Mutating a nanobody against ABC-three component system middle component 8

The starting design is a nanobody that sits against ABC-three component system middle component 8, from Eubacteriales, using its framework as well as its CDR loops.

Target sequence: MIKPTKFLNLNTCILKISSEILSILIEEKSITFSDLQSKLLKDSNEDYEYNFLPSIDFLFLLGKIKYSPKTDILELIQ

Starting design: QVQLVETGGGLVQPGGSLRLSCTASGFTFDPLLMTWYRQAPGKQRELVAVIRVSDDKTNYTDSVRGRFTISRDNTKNMVYLQMNSLKPEDTAVYYCNVSRSDSWGQGTQVTVSS

Co-folded model of the target and the binder:
């Protein structure tokens, strides 16, 4: 069974979360990882909890974000 | 339950090389991505390298690009990180991950110093 994210639905979840992350970064230019996580998980959704990190990894794969570990800042790569 | 075991760390002089290995088991899903993270003293855990399982597309954080190479062995559920031209700032505990926010191994220590 290929259900790495329930195929379409889980791909949709990672794509949806990735899009929301990009929208936040477009508006704010940068945000701490901690603040981003809090914004996205404030209404507690199991799919968001499990797929937050994969969505960050996906945006990294695409070259859209970078992270500064000393300051905890995520930034959009223009 | 997903289990992750990182190996291959050690003490090395600047300019040296190490190859990290990660064995991942216990999946109840097919991972989309495999990643290496690291955590240096006083810093948050940061992504170092990512590989997409379906086609082996990769990307790297800027500080390691050109020096580190992520790869995997499809037949053994293993992911590797070849680290060349090591610098003191690469000193950290290195962790692998397989598309899950809640799954971490104990990591493997890499120390680069003269």
């Amino acid at each position: 069974m290929i259900k790495p994210t329930k195929f379409l639905n889980l791909n949709t979840c990672i794509l949806k979360i990735s899009s929301e992350i990009l929208s936040i970064l477009i508006e704010e230019k940068s945000i701490t990882f901690s603040d981003l996580q809090s914004k996205l998980l404030k209404d507690s959704n199991e799919d968001y909890e499990y797929n937050f990190l994969p969505s960050i990894d996906f945006l990294f794969l695409l070259g859209k974000i970078k992270y500064s570990p000393k300051t905890d800042i995520l930034e959009l790569i223009q | 339950q997903v289990q992750l075991v990182e190996t291959g760390g050690g003490l090395v002089q600047p300019g040296g090389s190490l190859r990290l290995s990660c064995t991942a088991s216990g999946f109840t899903f097919d991972p989309l991505l495999m990643t290496w993270y690291r955590q240096a003293p006083g810093k948050q855990r940061e992504l170092v390298a990512v590989i997409r399982v379906s086609d082996d597309k990769t990307n790297y954080t800027d500080s390691v690009r050109g020096r580190f190479t992520i790869s995997r062995d499809n037949t053994k559920n293993m992911v590797y990180l070849q680290m060349n031209s090591l610098k003191p700032e690469d000193t950290a505990v290195y962790y692998c991950n397989v598309s899950r926010s809640d799954s971490w191994g104990q990591g493997t220590q890499v120390t680069v110093s003269s």

The structures are computed, and every effect on binding comes from a calculation rather than an experiment. Numbering runs sequentially along each chain, not by an antibody scheme.

Binder L33, T35, Y37 and L47 surround target D57, on a helix, with Y37 hydrogen-bonding to it. CDR2 covers target F60 and L61, while CDR3 gathers around target Y50. Binder K43, Q44 and E46 meet a separate patch around target Y67 and P69. This design is the first running best.

1. What happens with K57->V and N59->F in CDR2, plus D102->F in CDR3? Prediction: the variant ranks far worse. Binder K57 and N59 originally touch target L61, and binder D102 touches target Y50, but the variant cannot be placed confidently. Phenylalanine cannot replace N59's hydrogen bond to the target F60 backbone, which may contribute.

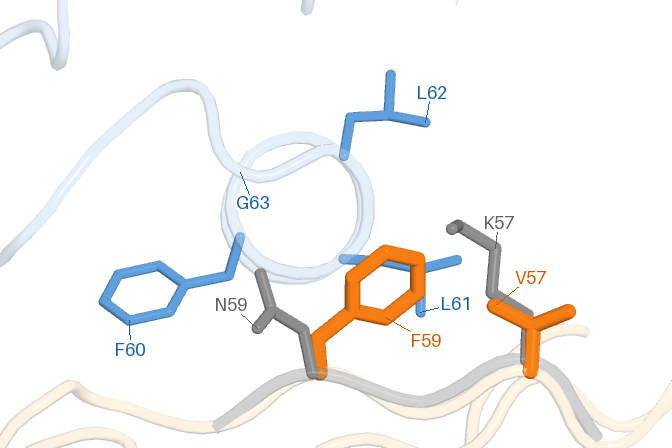
N59->F and K57->V are overlaid on the earlier pose near target F60 and L61, with old side chains gray, new ones orange and target residues blue. These views use one predicted model apiece and draw its polar contacts as dashes; the text counts only contacts that most of the models share.

2. How does R52->T in CDR2 fare? Prediction: it is predicted to bind far worse. Arginine lies against target L61, whereas threonine yields no reliable pose. The shorter side chain may fail to reach this hydrophobic surface.

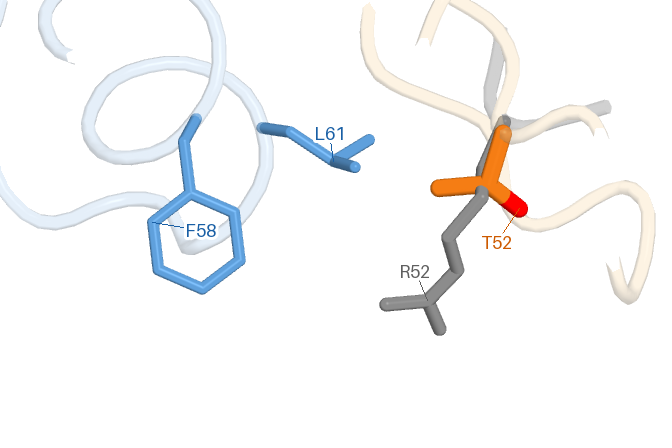
R52->T is shown with target F58 and L61.

3. What does D30->Y do in CDR1? Prediction: predicted affinity falls sharply. Binder D30 has no steady target contact, and the variant's placement is uncertain, so contacts do not explain the loss.

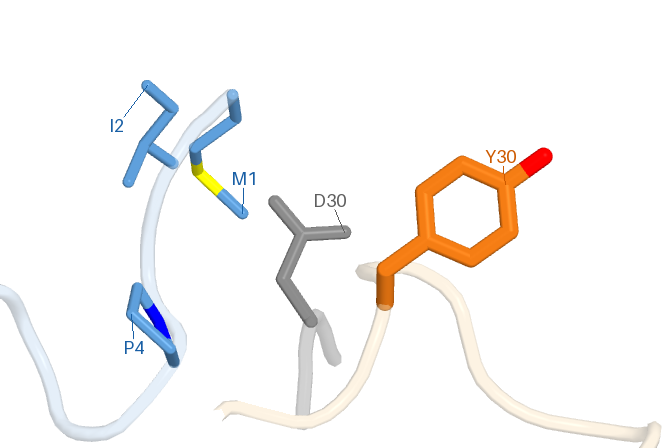
D30->Y is overlaid on the earlier pose near target M1, I2 and P4.

4. What follows from F29->V in CDR1? Prediction: it ranks far worse. Binder F29 makes no lasting contact with the target, yet valine leaves the complex poorly defined. Phenylalanine here often packs into a nanobody's core, so it may support the loop.

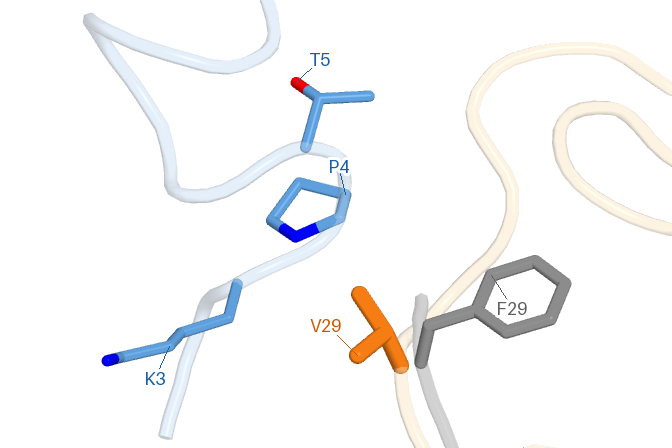
F29->V is overlaid on the earlier pose near target K3, P4 and T5.

5. How do L33->E and T35->H in CDR1 combine with S99->L in CDR3? Prediction: predicted affinity falls steeply. Beforehand, binder L33 touches target D57 and F58, T35 touches target D57, and S99 touches target P54. No dependable pose remains. Glutamate might repel target D57, though its effect is not isolated.

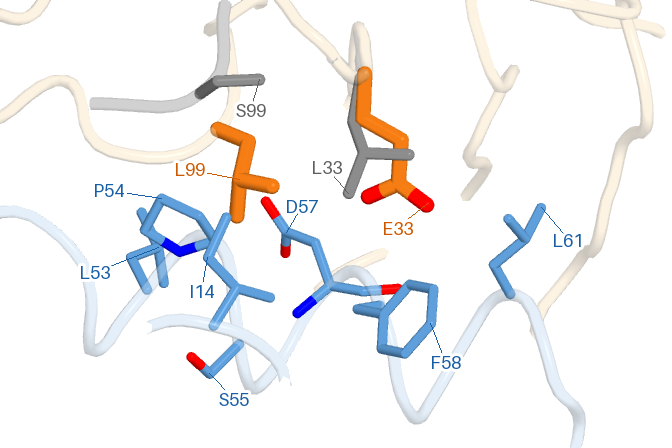
L33->E and S99->L are overlaid on the earlier pose near target P54, D57 and F58.

6. What is the effect of L32->Y in CDR1? Prediction: the variant is predicted to bind worse. Leucine only grazes target N11 and I14, while tyrosine rests against target F58. That added contact does not explain the decline, although the ring may fit awkwardly.

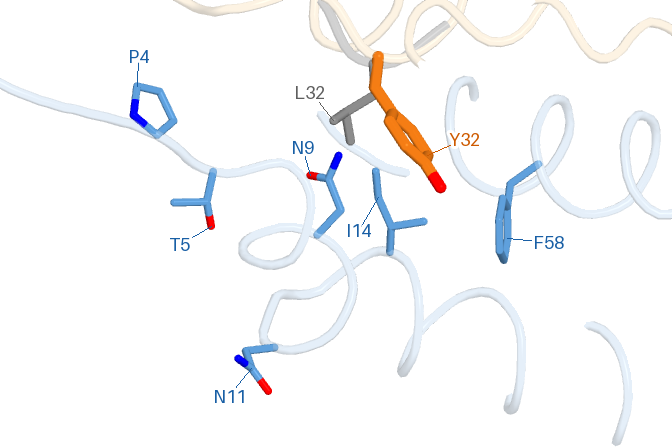
L32->Y is shown with target N11, I14 and F58.

7. What about D30->A in CDR1 with N97->W and D102->L in CDR3? Prediction: the combination ranks far worse. Originally, binder D30 has no steady partner, N97 brushes target L53, and D102 meets target Y50. The variant has no convincing placement. Tryptophan could crowd the helix, but no single mutation can be blamed.

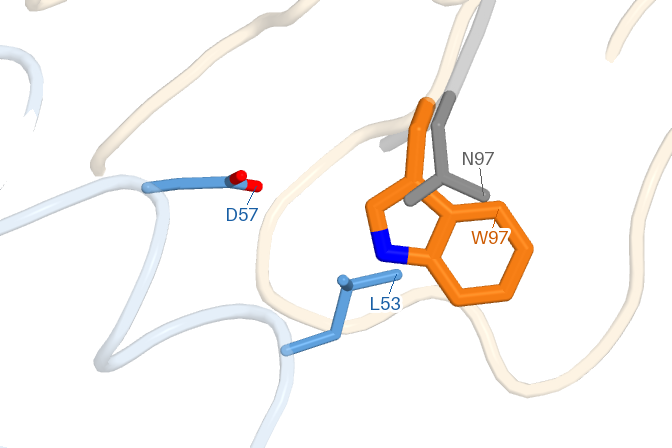
N97->W is shown with target L53 and D57.

8. How does L33->N in CDR1 compare? Prediction: it is predicted to bind much worse. Leucine's packing against target D57 and F58 gives way to an uncertain pose. Asparagine is similar in size but polar, suggesting that hydrophobic character matters here.

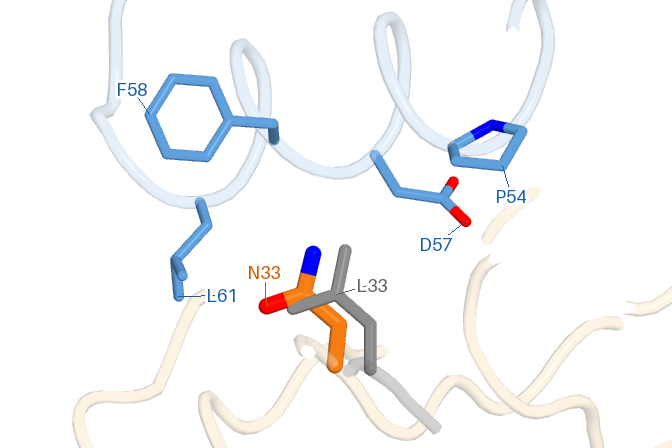
L33->N is shown with target P54, D57 and F58.

9. What comes of D30->G in CDR1? Prediction: predicted affinity falls a long way. With no steady contact before and no reliable pose after, the interface offers no explanation. Glycine and the earlier tyrosine might each disturb the loop's shape.

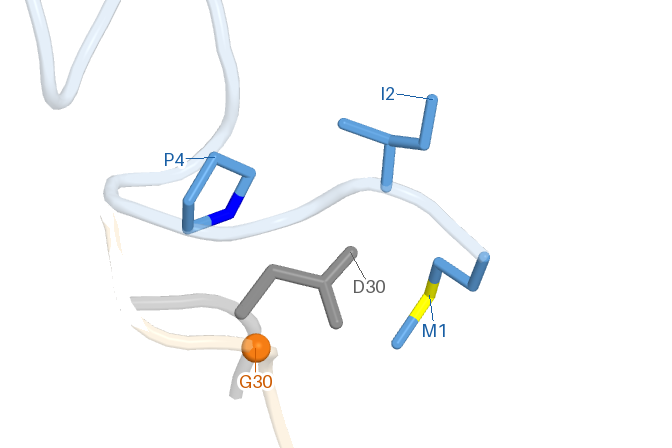
D30->G is overlaid on the earlier pose near target M1, I2 and P4.

10. Where does K57->W in CDR2 rank? Prediction: it ranks far worse. Lysine lies along target L61, while the tryptophan variant cannot be positioned with confidence. This site may prefer a flexible, charged side chain.

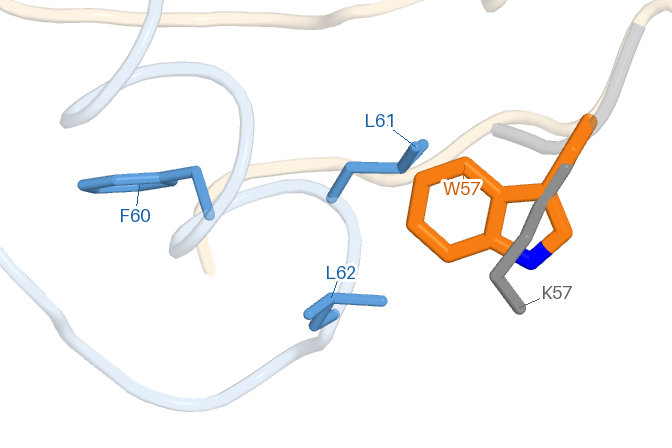
K57->W is overlaid on the earlier pose near target F60 and L61.

11. What do D30->M, K57->Y and R100->I, one in each CDR, do together? Prediction: the variant is predicted to bind far worse. Binder D30 lacks a steady contact, but K57 touches target L61 and R100 touches target Y50. The new contacts are uncertain, and any of the mutations could be responsible.

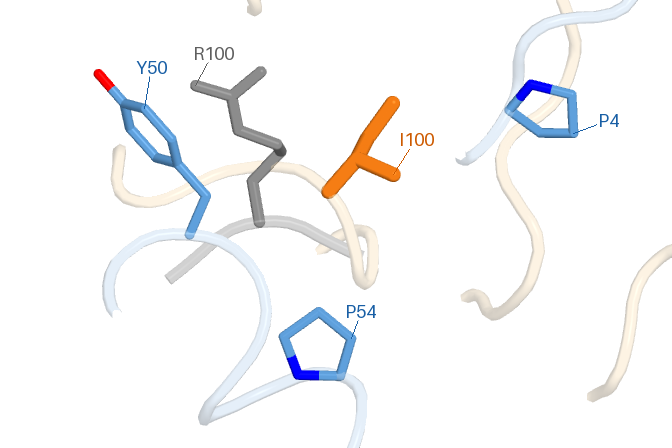
R100->I is overlaid on the earlier pose near target Y50 and P54.

12. How does N59->R in CDR2 fare with S101->R and D102->E in CDR3? Prediction: predicted affinity falls sharply. In the running best, binder N59 hydrogen-bonds to the target backbone at F60, and S101 does so at E49, Y50 and L53. Binder S101 and D102 also touch target Y50. No trustworthy pose emerges, perhaps because arginines are too long for such close approaches.

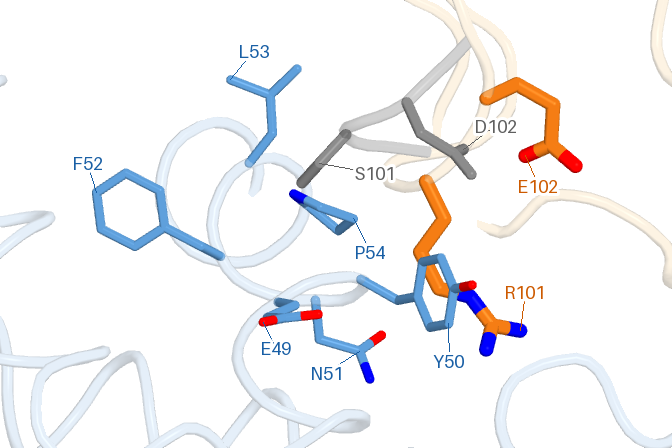
S101->R and D102->E are overlaid on the earlier pose near target E49, Y50 and L53.

13. What does D102->L in CDR3 do alone? Prediction: it ranks better and becomes the running best. Like aspartate, leucine touches target Y50. Binder R100 gains contact with target L10, while binder S101 loses its hydrogen bonds to the target E49 and L53 backbone. Leucine probably suits the aromatic ring better, and removing a negative charge near target E49 may help. The loss in trial 7 therefore seems to involve the accompanying mutations.

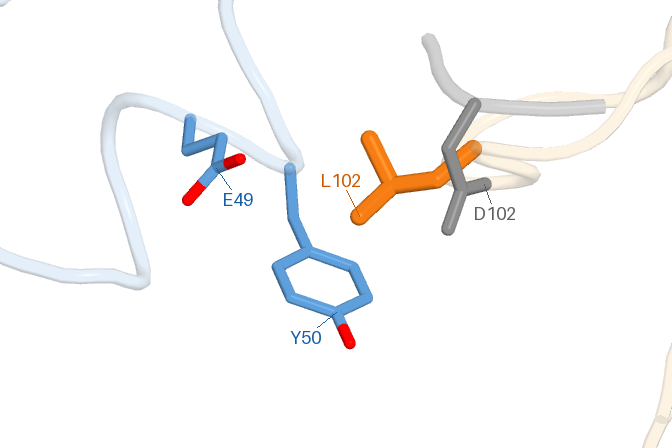
D102->L is shown with target E49 and Y50.

14. With L102 carried forward, what does D30->K in CDR1 do? Prediction: predicted affinity is about unchanged, and the mutation is not kept. In this running best, binder D30 touches target F7, whereas lysine has no steady partner. That contact appears to matter little.

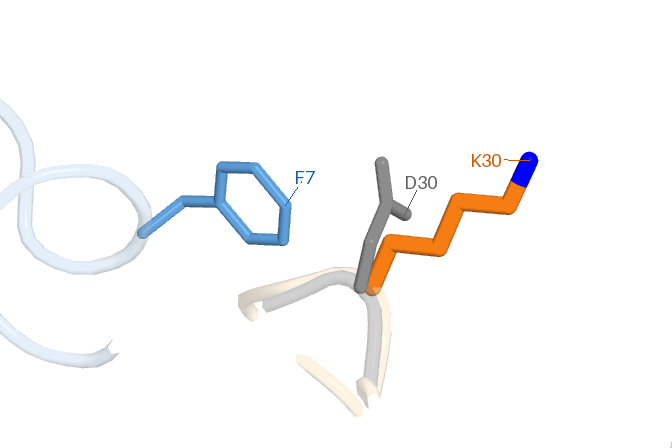
D30->K is shown with target F7.

15. What happens with D30->A and L32->D in CDR1, plus R52->F in CDR2? Prediction: predicted affinity rises, and all three join L102 in the running best. Binder A30 gives up the contact with target F7. Binder D32 keeps leucine's contact with target I14, adds target L10 and hydrogen-bonds to the target N11 backbone. Binder F52 retains target L61 and also reaches F7 and L10.

Elsewhere, binder L33, Y37 and K43 pick up packing against target P54, D57 and K70 respectively, while binder R100 leaves target L10. An aromatic ring among hydrophobic residues and a new hydrogen bond plausibly explain the gain, but no mutation is tested alone.

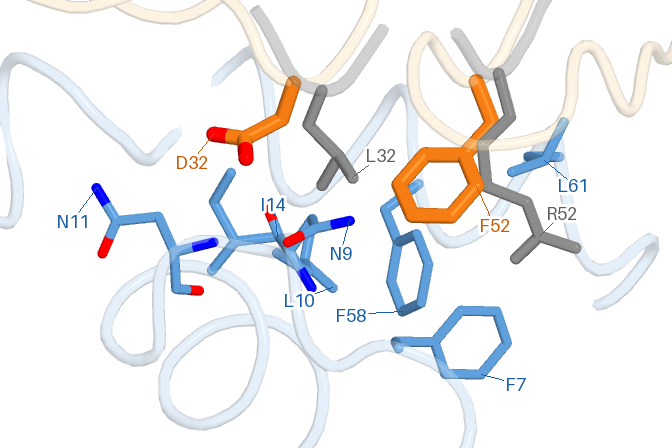
L32->D and R52->F are shown with target F7, L10, N11, I14 and L61.

16. How does L102->I in CDR3 compare? Prediction: it ranks worse, so leucine stays. Both side chains touch target Y50, leaving the difference unexplained by contacts. Isoleucine branches nearer the backbone and may fit less comfortably.

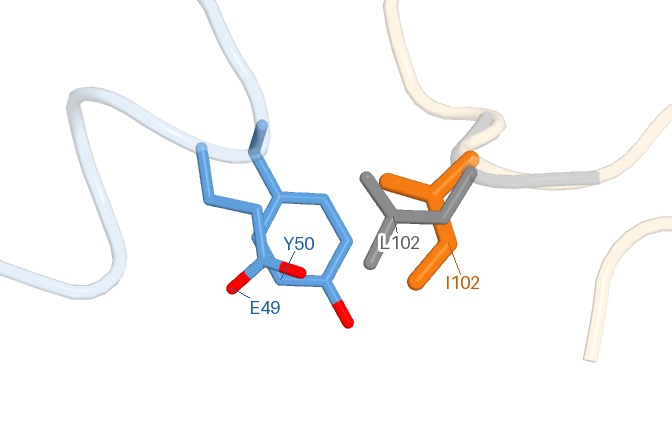
L102->I is shown with target E49 and Y50.

17. What is the effect of L33->Y in CDR1? Prediction: it is predicted to bind far worse and is not kept. Leucine nestles among target P54, D57 and F58, whereas tyrosine leaves the pose in doubt. The ring may be too large for this space.

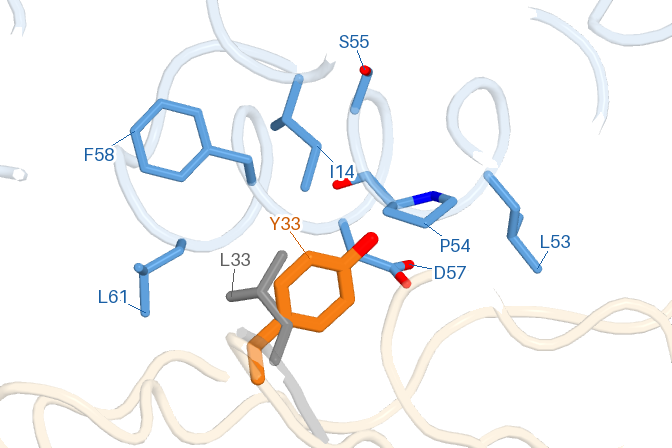
L33->Y is overlaid on the earlier pose near target P54, D57 and F58.

The overall best is the design from trial 15, carrying D30->A, L32->D, R52->F and D102->L. It ranks far better than the start, and its predicted interface is moderately confident.

Final design: QVQLVETGGGLVQPGGSLRLSCTASGFTFAPDLMTWYRQAPGKQRELVAVIFVSDDKTNYTDSVRGRFTISRDNTKNMVYLQMNSLKPEDTAVYYCNVSRSLSWGQGTQVTVSS

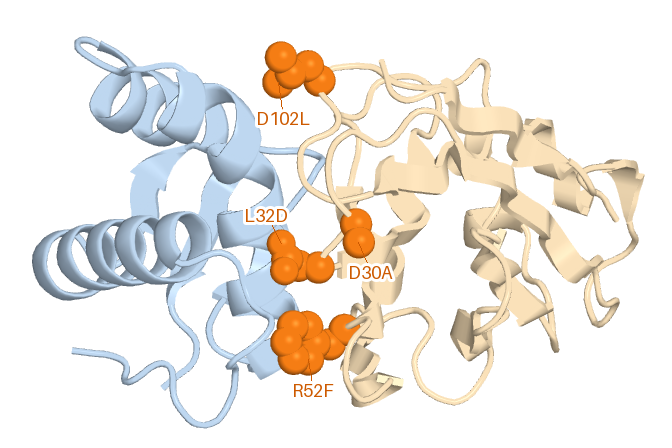
The final complex shows the target in pale blue and the binder in pale orange, with side chains that differ from the start as orange spheres.

The predictions favor closely fitted hydrophobic side chains along the target's helical face: leucine at binder position 33 against target P54, D57 and F58, and leucine at 102 against target Y50. As a set with A30, they also favor binder F52 spanning target F7, L10 and L61, and binder D32 hydrogen-bonding to the target N11 backbone.

The favored design keeps hydrogen bonds from binder Y37 to target D57, from binder N59 to the target F60 and L61 backbone, and between the backbones of binder Q44 and target P69, though none is tested separately. The predictions also favor retaining binder F29 and K57. They disfavor polar or bulky replacements at binder position 33, tyrosine at 32, threonine at 52 and isoleucine at 102. Position 30 calls for care, since tyrosine and glycine sharply lower predicted affinity in the starting design, where it has no steady target contact.